A lysine on one of the helices of TraY, a relaxosome protein from Rahnella, offers a binder two things: a positive charge to pair with and a long hydrocarbon stem to lie against. Beside it are a serine and a patch of isoleucines. This is our site, and our binder is a nanobody.

The target sequence, possibly one domain of the protein: MKKKEVRLIVELPMFYDKFLSESSERSFRTKAKEASIRLQDHLNNSLNSIVPDIKKPGVMITLTVGIPMDFNKKLSICAIINAREKSKEASLRIQDHLSRFSGIASIGRRIN

The starting nanobody: EVQLVESGGGLVQAGGSLRLSCVASGITLEGNVLAWYRQPPGNERDWVATILDDLKVYADSVKGRFTVSRDNAKNTLYLQMNSLEPEDTATYYCWDDDYKIWGQGTLVTVSS

All the structures and binding outcomes here come from computation, and none has been measured. Numbering runs sequentially along each chain, without an antibody scheme.

At the outset, the target's Lys73 forms a salt bridge with the binder's Asp98 and a hydrogen bond with the backbone of its Gly31. The target's Ser76 hydrogen-bonds to the binder's Asp97, while its Ile77, Ile80 and Ile81 meet a largely nonpolar face of the nanobody. Every substitution is made in the binder, on the best design so far, which we call the baseline.

We begin with Leu55Met + Asp98Ile. Leu55, in CDR2, grazes the target's Leu47 and Ile77, and Asp98, in CDR3, holds the salt bridge. This candidate is far inferior by the score, and the model cannot place it reliably. Isoleucine cannot pair with a charge, so losing the bridge is a plausible cause.

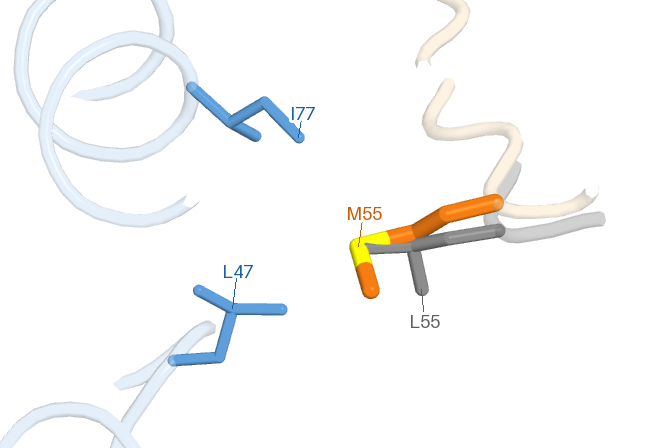
Leu55Met near the target's Leu47 and Ile77, with the old side chain gray, the new one orange and target residues blue. Only one of the repeated predictions is pictured each time, with dashes for its possible hydrogen bonds; a bond that most other predictions lack is treated as absent in the text.

Next is Val33Arg + Val57Tyr. Val33, in CDR1, rests against the target's Lys73, Ser76 and Ile77, and Val57, in CDR2, against its Ile81. The pair is expected to hurt badly, and no dependable complex emerges. Both replacements may be too bulky, and the arginine would bring positive charge close to the lysine.

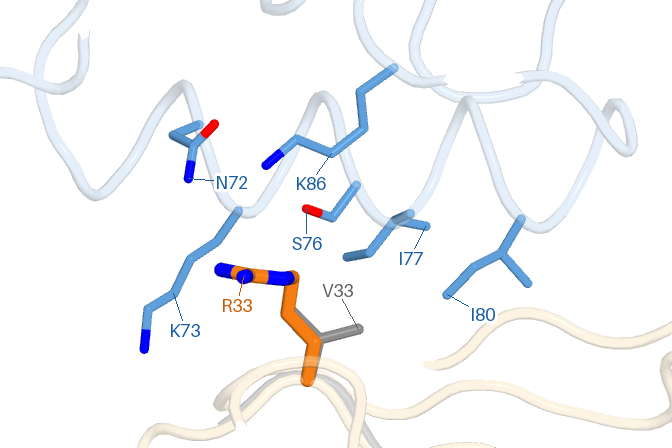
Val33Arg laid onto the baseline's pose, with target residues including Lys73, Ser76 and Ile77.

Asn32Gly + Asp98Tyr changes a CDR1 residue that only brushes the target's Lys73, along with that lysine's charge partner. It underperforms severely in silico, with its placement uncertain. Again the acid is gone, though glycine might also loosen CDR1.

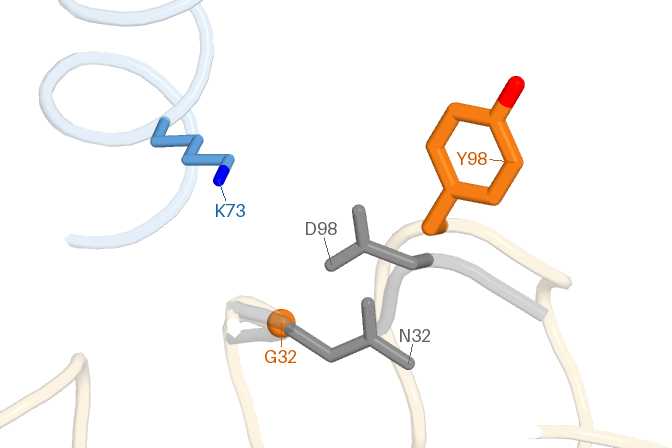
Asn32Gly + Asp98Tyr beside the target's Lys73.

Now consider Thr50Arg + Val57Leu, in CDR2, where the old residues lie on the target's Ile77 and Ile81 respectively. These substitutions are predicted to be very harmful, leaving no trustworthy binding geometry. A long, charged arginine probably sits poorly among isoleucines, but we cannot separate its effect from the leucine's.

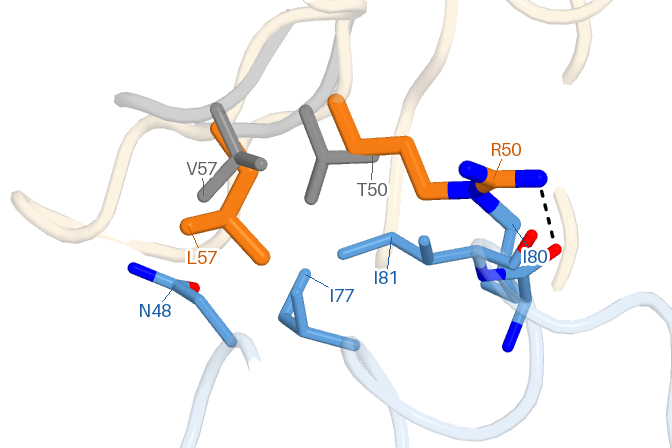
Thr50Arg + Val57Leu with the target's Asn48, Ile77, Ile80 and Ile81.

Val33Ser + Leu55Tyr replaces the valine against the target's Lys73, Ser76 and Ile77, and the leucine skimming its Leu47 and Ile77. By the score it is much inferior, and the model finds no convincing arrangement. Serine would give up the valine's nonpolar surface, which may matter so near the middle of the site.

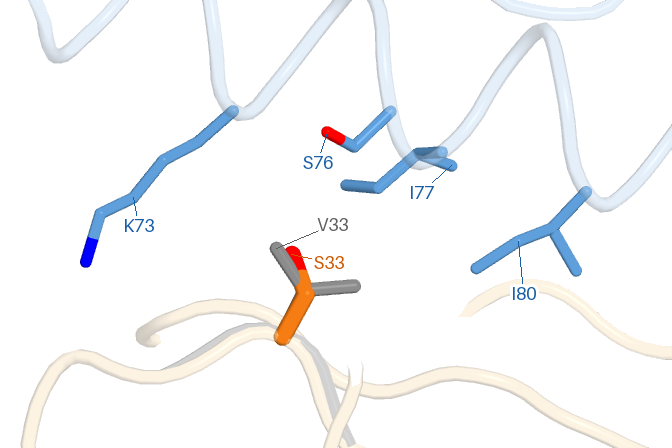
Val33Ser laid onto the baseline's pose, with the target's Lys73, Ser76, Ile77 and Ile80.

In Thr50Pro + Asp97Asn, the threonine starts on the target's Ile77, and the aspartate bonds to its Ser76 while touching its Ile80. The candidate outperforms the starting design in silico and becomes the baseline. Pro50 reaches both Ile77 and Ile80, and Asn97 keeps Ile80 but loses the serine bond. The binder's framework Trp47 also gains a hydrogen bond to the backbone of the target's Ile81. A compact, nonpolar ring may seat the nanobody better on the isoleucines, although neither substitution is tested alone.

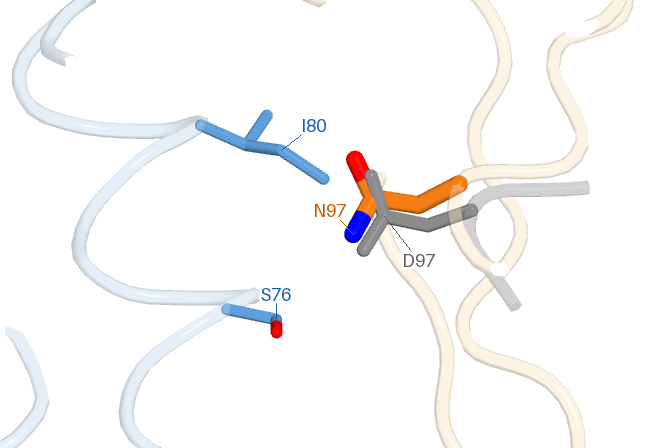
Asp97Asn beside the target's Ser76 and Ile80.

From there we try Gly31Met + Leu55Phe. Gly31 bonds through its backbone to the target's Lys73, and Leu55 now leans on the target's Leu47. This is expected to hurt, so the baseline stays. The backbone bond survives and Phe55 touches Ile77 as well as Leu47, so the contacts do not explain the decline.

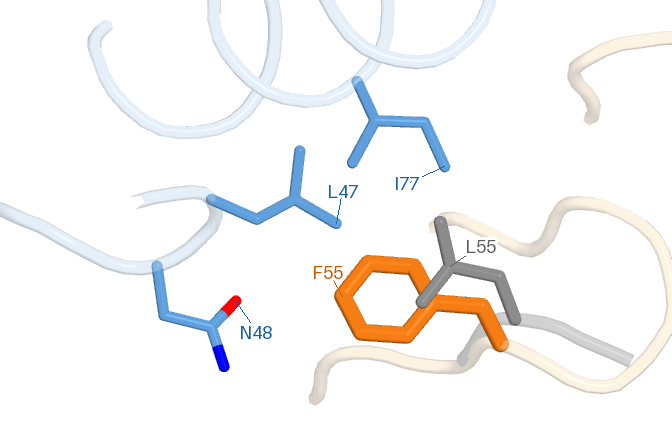
Leu55Phe with the target's Leu47, Asn48 and Ile77.

Val33Tyr + Asn97Met alters the valine on the target's Lys73, Ser76 and Ile77, and the asparagine on its Ile80. It is predicted to be strongly harmful, and the complex is left unresolved. Both side chains grow, perhaps crowding the helix.

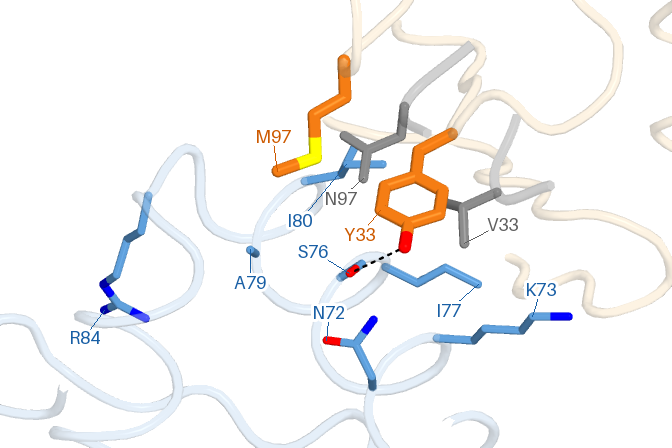
Val33Tyr + Asn97Met with target residues including Lys73, Ser76, Ile77 and Ile80.

Val33Tyr + Pro50Gln makes the same change at that valine and replaces the proline on the target's Ile77 and Ile80. It underperforms by a wide margin in silico, with no reliable docking. The tyrosine may lack room, and glutamine puts a polar group against nonpolar surface.

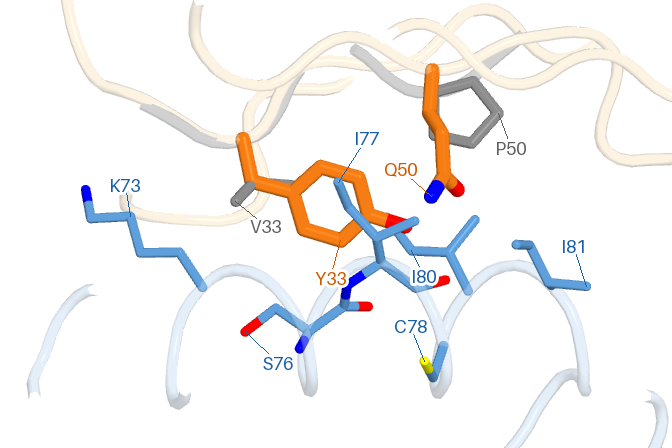
Val33Tyr + Pro50Gln laid onto the baseline's pose, with target residues including Lys73, Ile77 and Ile80.

With Gly31Lys + Asn32Arg we change the CDR1 neighbours of the target's Lys73, one bonded through its backbone and the other in faint contact. The result is inferior by the score and is set aside. Lys31 keeps the backbone bond, but Arg32 finds no lasting partner. The binder's Asp98 loses its salt bridge, and its Asn97 leaves the target's Ile80. The added positive charges may repel the lysine or compete for the aspartate.

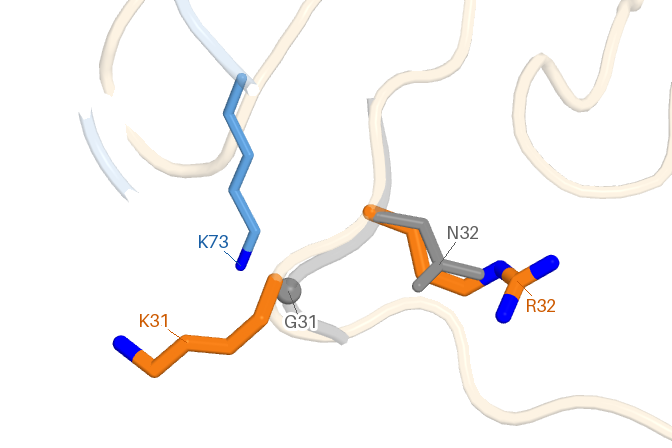
Gly31Lys + Asn32Arg beside the target's Lys73.

Gly31Arg + Asn97Ile takes the glycine bonded to the target's Lys73 and the asparagine resting on its Ile80. We expect this one, from the model, to hurt considerably. Both contacts persist, so they offer no explanation. Positive charge near the lysine, or a branched side chain beside the target's Ser76, could be responsible.

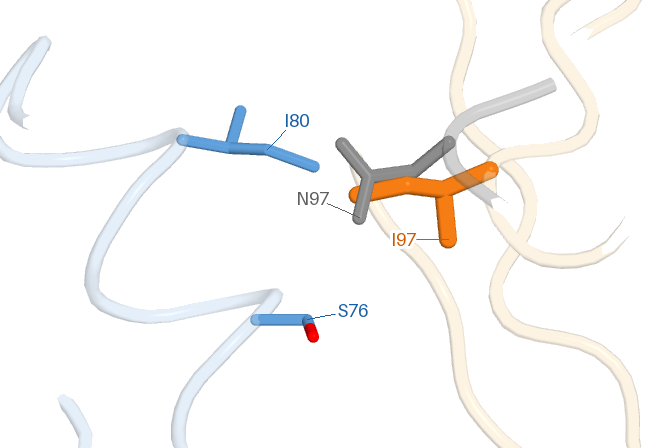
Asn97Ile with the target's Ser76 and Ile80.

Val33Phe + Asn97Glu returns to the valine against the target's Lys73, Ser76 and Ile77, and the asparagine against its Ile80. The candidate is markedly inferior by the score, and its position on the target is unclear. As with tyrosine, an aromatic ring may not fit where the valine sits.

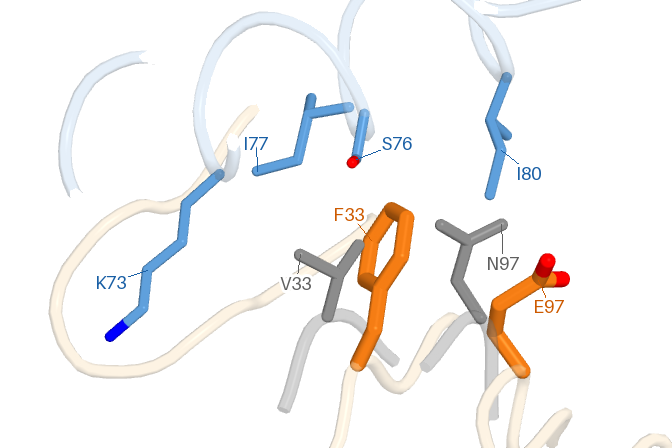
Val33Phe + Asn97Glu with the target's Lys73, Ser76, Ile77 and Ile80.

Val33Thr + Val57Pro swaps that same valine and the one touching the target's Ile81. Together they are predicted to be very harmful. Pro57 still meets Ile81, but Thr33 retains only Ile77, and the target's Lys73 loses its links to the binder's Gly31 and Asp98. Threonine is shaped much like valine, so nonpolar character may count as well as size, though proline could also distort CDR2.

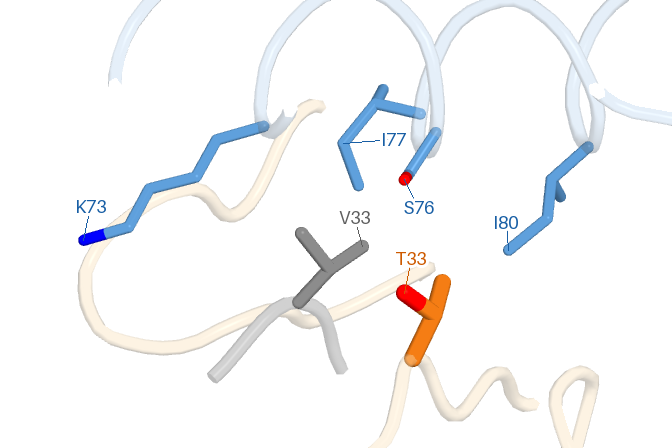
Val33Thr with the target's Lys73, Ser76, Ile77 and Ile80.

Now take Val57Ile + Asn97Asp, where the valine touches the target's Ile81 and the asparagine its Ile80. This is expected to help, and both substitutions enter the baseline. Ile57 spans Ile77 and Ile81, while the restored Asp97 again bonds to the target's Ser76. Isoleucine extends valine while keeping its branching, and a carboxylate accepts hydrogen bonds well, so either could contribute. The return to aspartate also hints that proline drove the earlier gain.

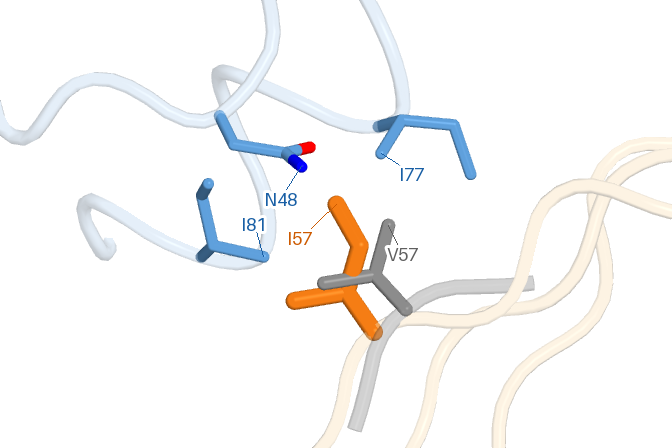
Val57Ile with the target's Asn48, Ile77 and Ile81.

Leu52Trp + Asp54Glu stays within CDR2. Leu52 lies across the target's Lys73 and Ile77, and Asp54 has no persistent contact. The pair is superior by the score and is carried forward. Trp52 keeps the leucine's partners and adds the target's Asp70 and Lys74, while Glu54 remains unengaged. The broad ring covering more of the helix is the likelier reason, though a longer-range effect of the glutamate is possible.

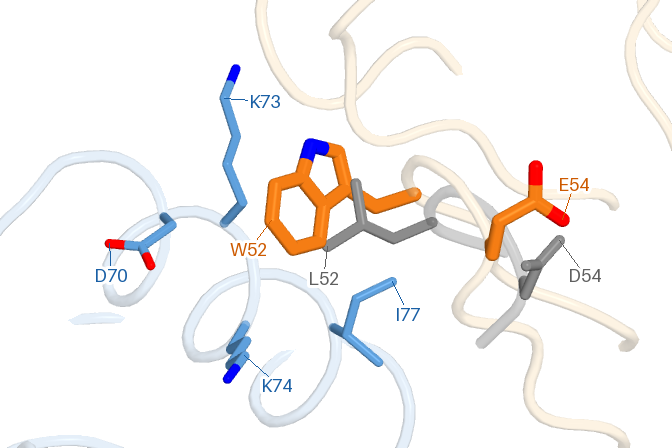
Leu52Trp + Asp54Glu with the target's Asp70, Lys73, Lys74 and Ile77.

In Leu55Gly + Asp97Tyr, the leucine starts against the target's Leu47 and Ile77, and the aspartate bonds to its Ser76 and touches its Ile80. This candidate underperforms heavily in silico and is dropped. Gly55 loses touch with the target, and Tyr97 meets Ser76 and Ile80 without the hydrogen bond. The binder's Asp53 takes over the salt bridge from Asp98, and its Trp52 slips off the target's Asp70 and Lys74. Removing support in CDR2 while adding bulk in CDR3 may shift the whole nanobody.

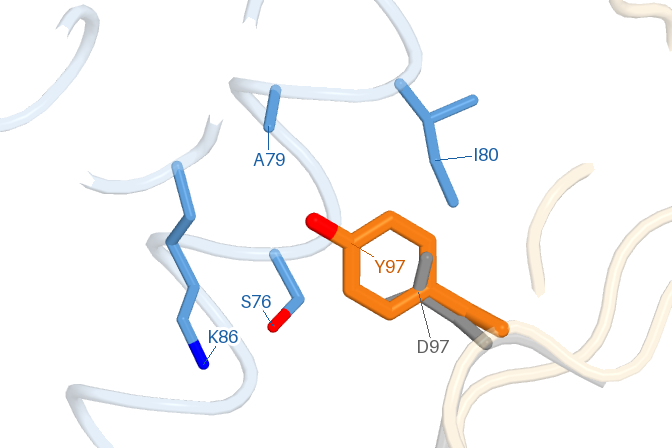
Asp97Tyr with the target's Ser76, Ala79, Ile80 and Lys86.

The best design overall is therefore Thr50Pro + Leu52Trp + Asp54Glu + Val57Ile. It is far superior to the start by the score, and its interface is predicted with confidence.

Its sequence: EVQLVESGGGLVQAGGSLRLSCVASGITLEGNVLAWYRQPPGNERDWVAPIWDELKIYADSVKGRFTVSRDNAKNTLYLQMNSLEPEDTATYYCWDDDYKIWGQGTLVTVSS

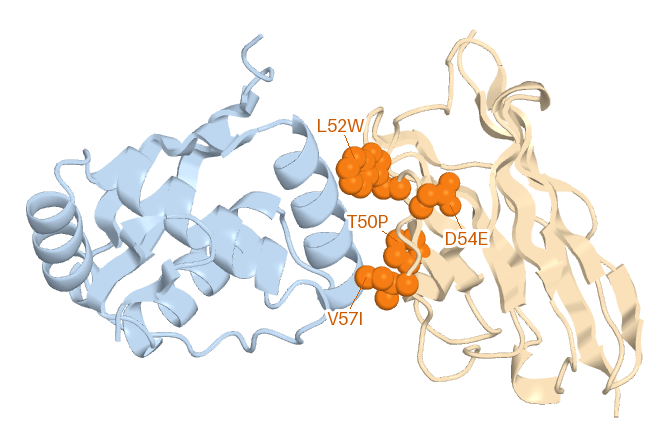
The final complex, with the target pale blue, the binder pale orange and side chains that differ from the start as orange spheres.

So what does this target want? Around its Lys73, the predictions favor an acid at binder position 98, a glycine at 31 and a broad tryptophan at 52. At 33 they favor valine, small and nonpolar, and at 97 a short polar side chain, with aspartate able to bond to the target's Ser76. Over the target's isoleucines they favor a close-fitting hydrophobic surface: Pro50, Leu55 and Ile57, supported by the framework's Tyr37 and Trp47.

They disfavor added positive charge in CDR1, larger or polar residues at 33, long polar ones at 50, bulk at 97 and loss of the acid at 98. Since the substitutions all come in pairs, these preferences are inferences from the pattern across candidates.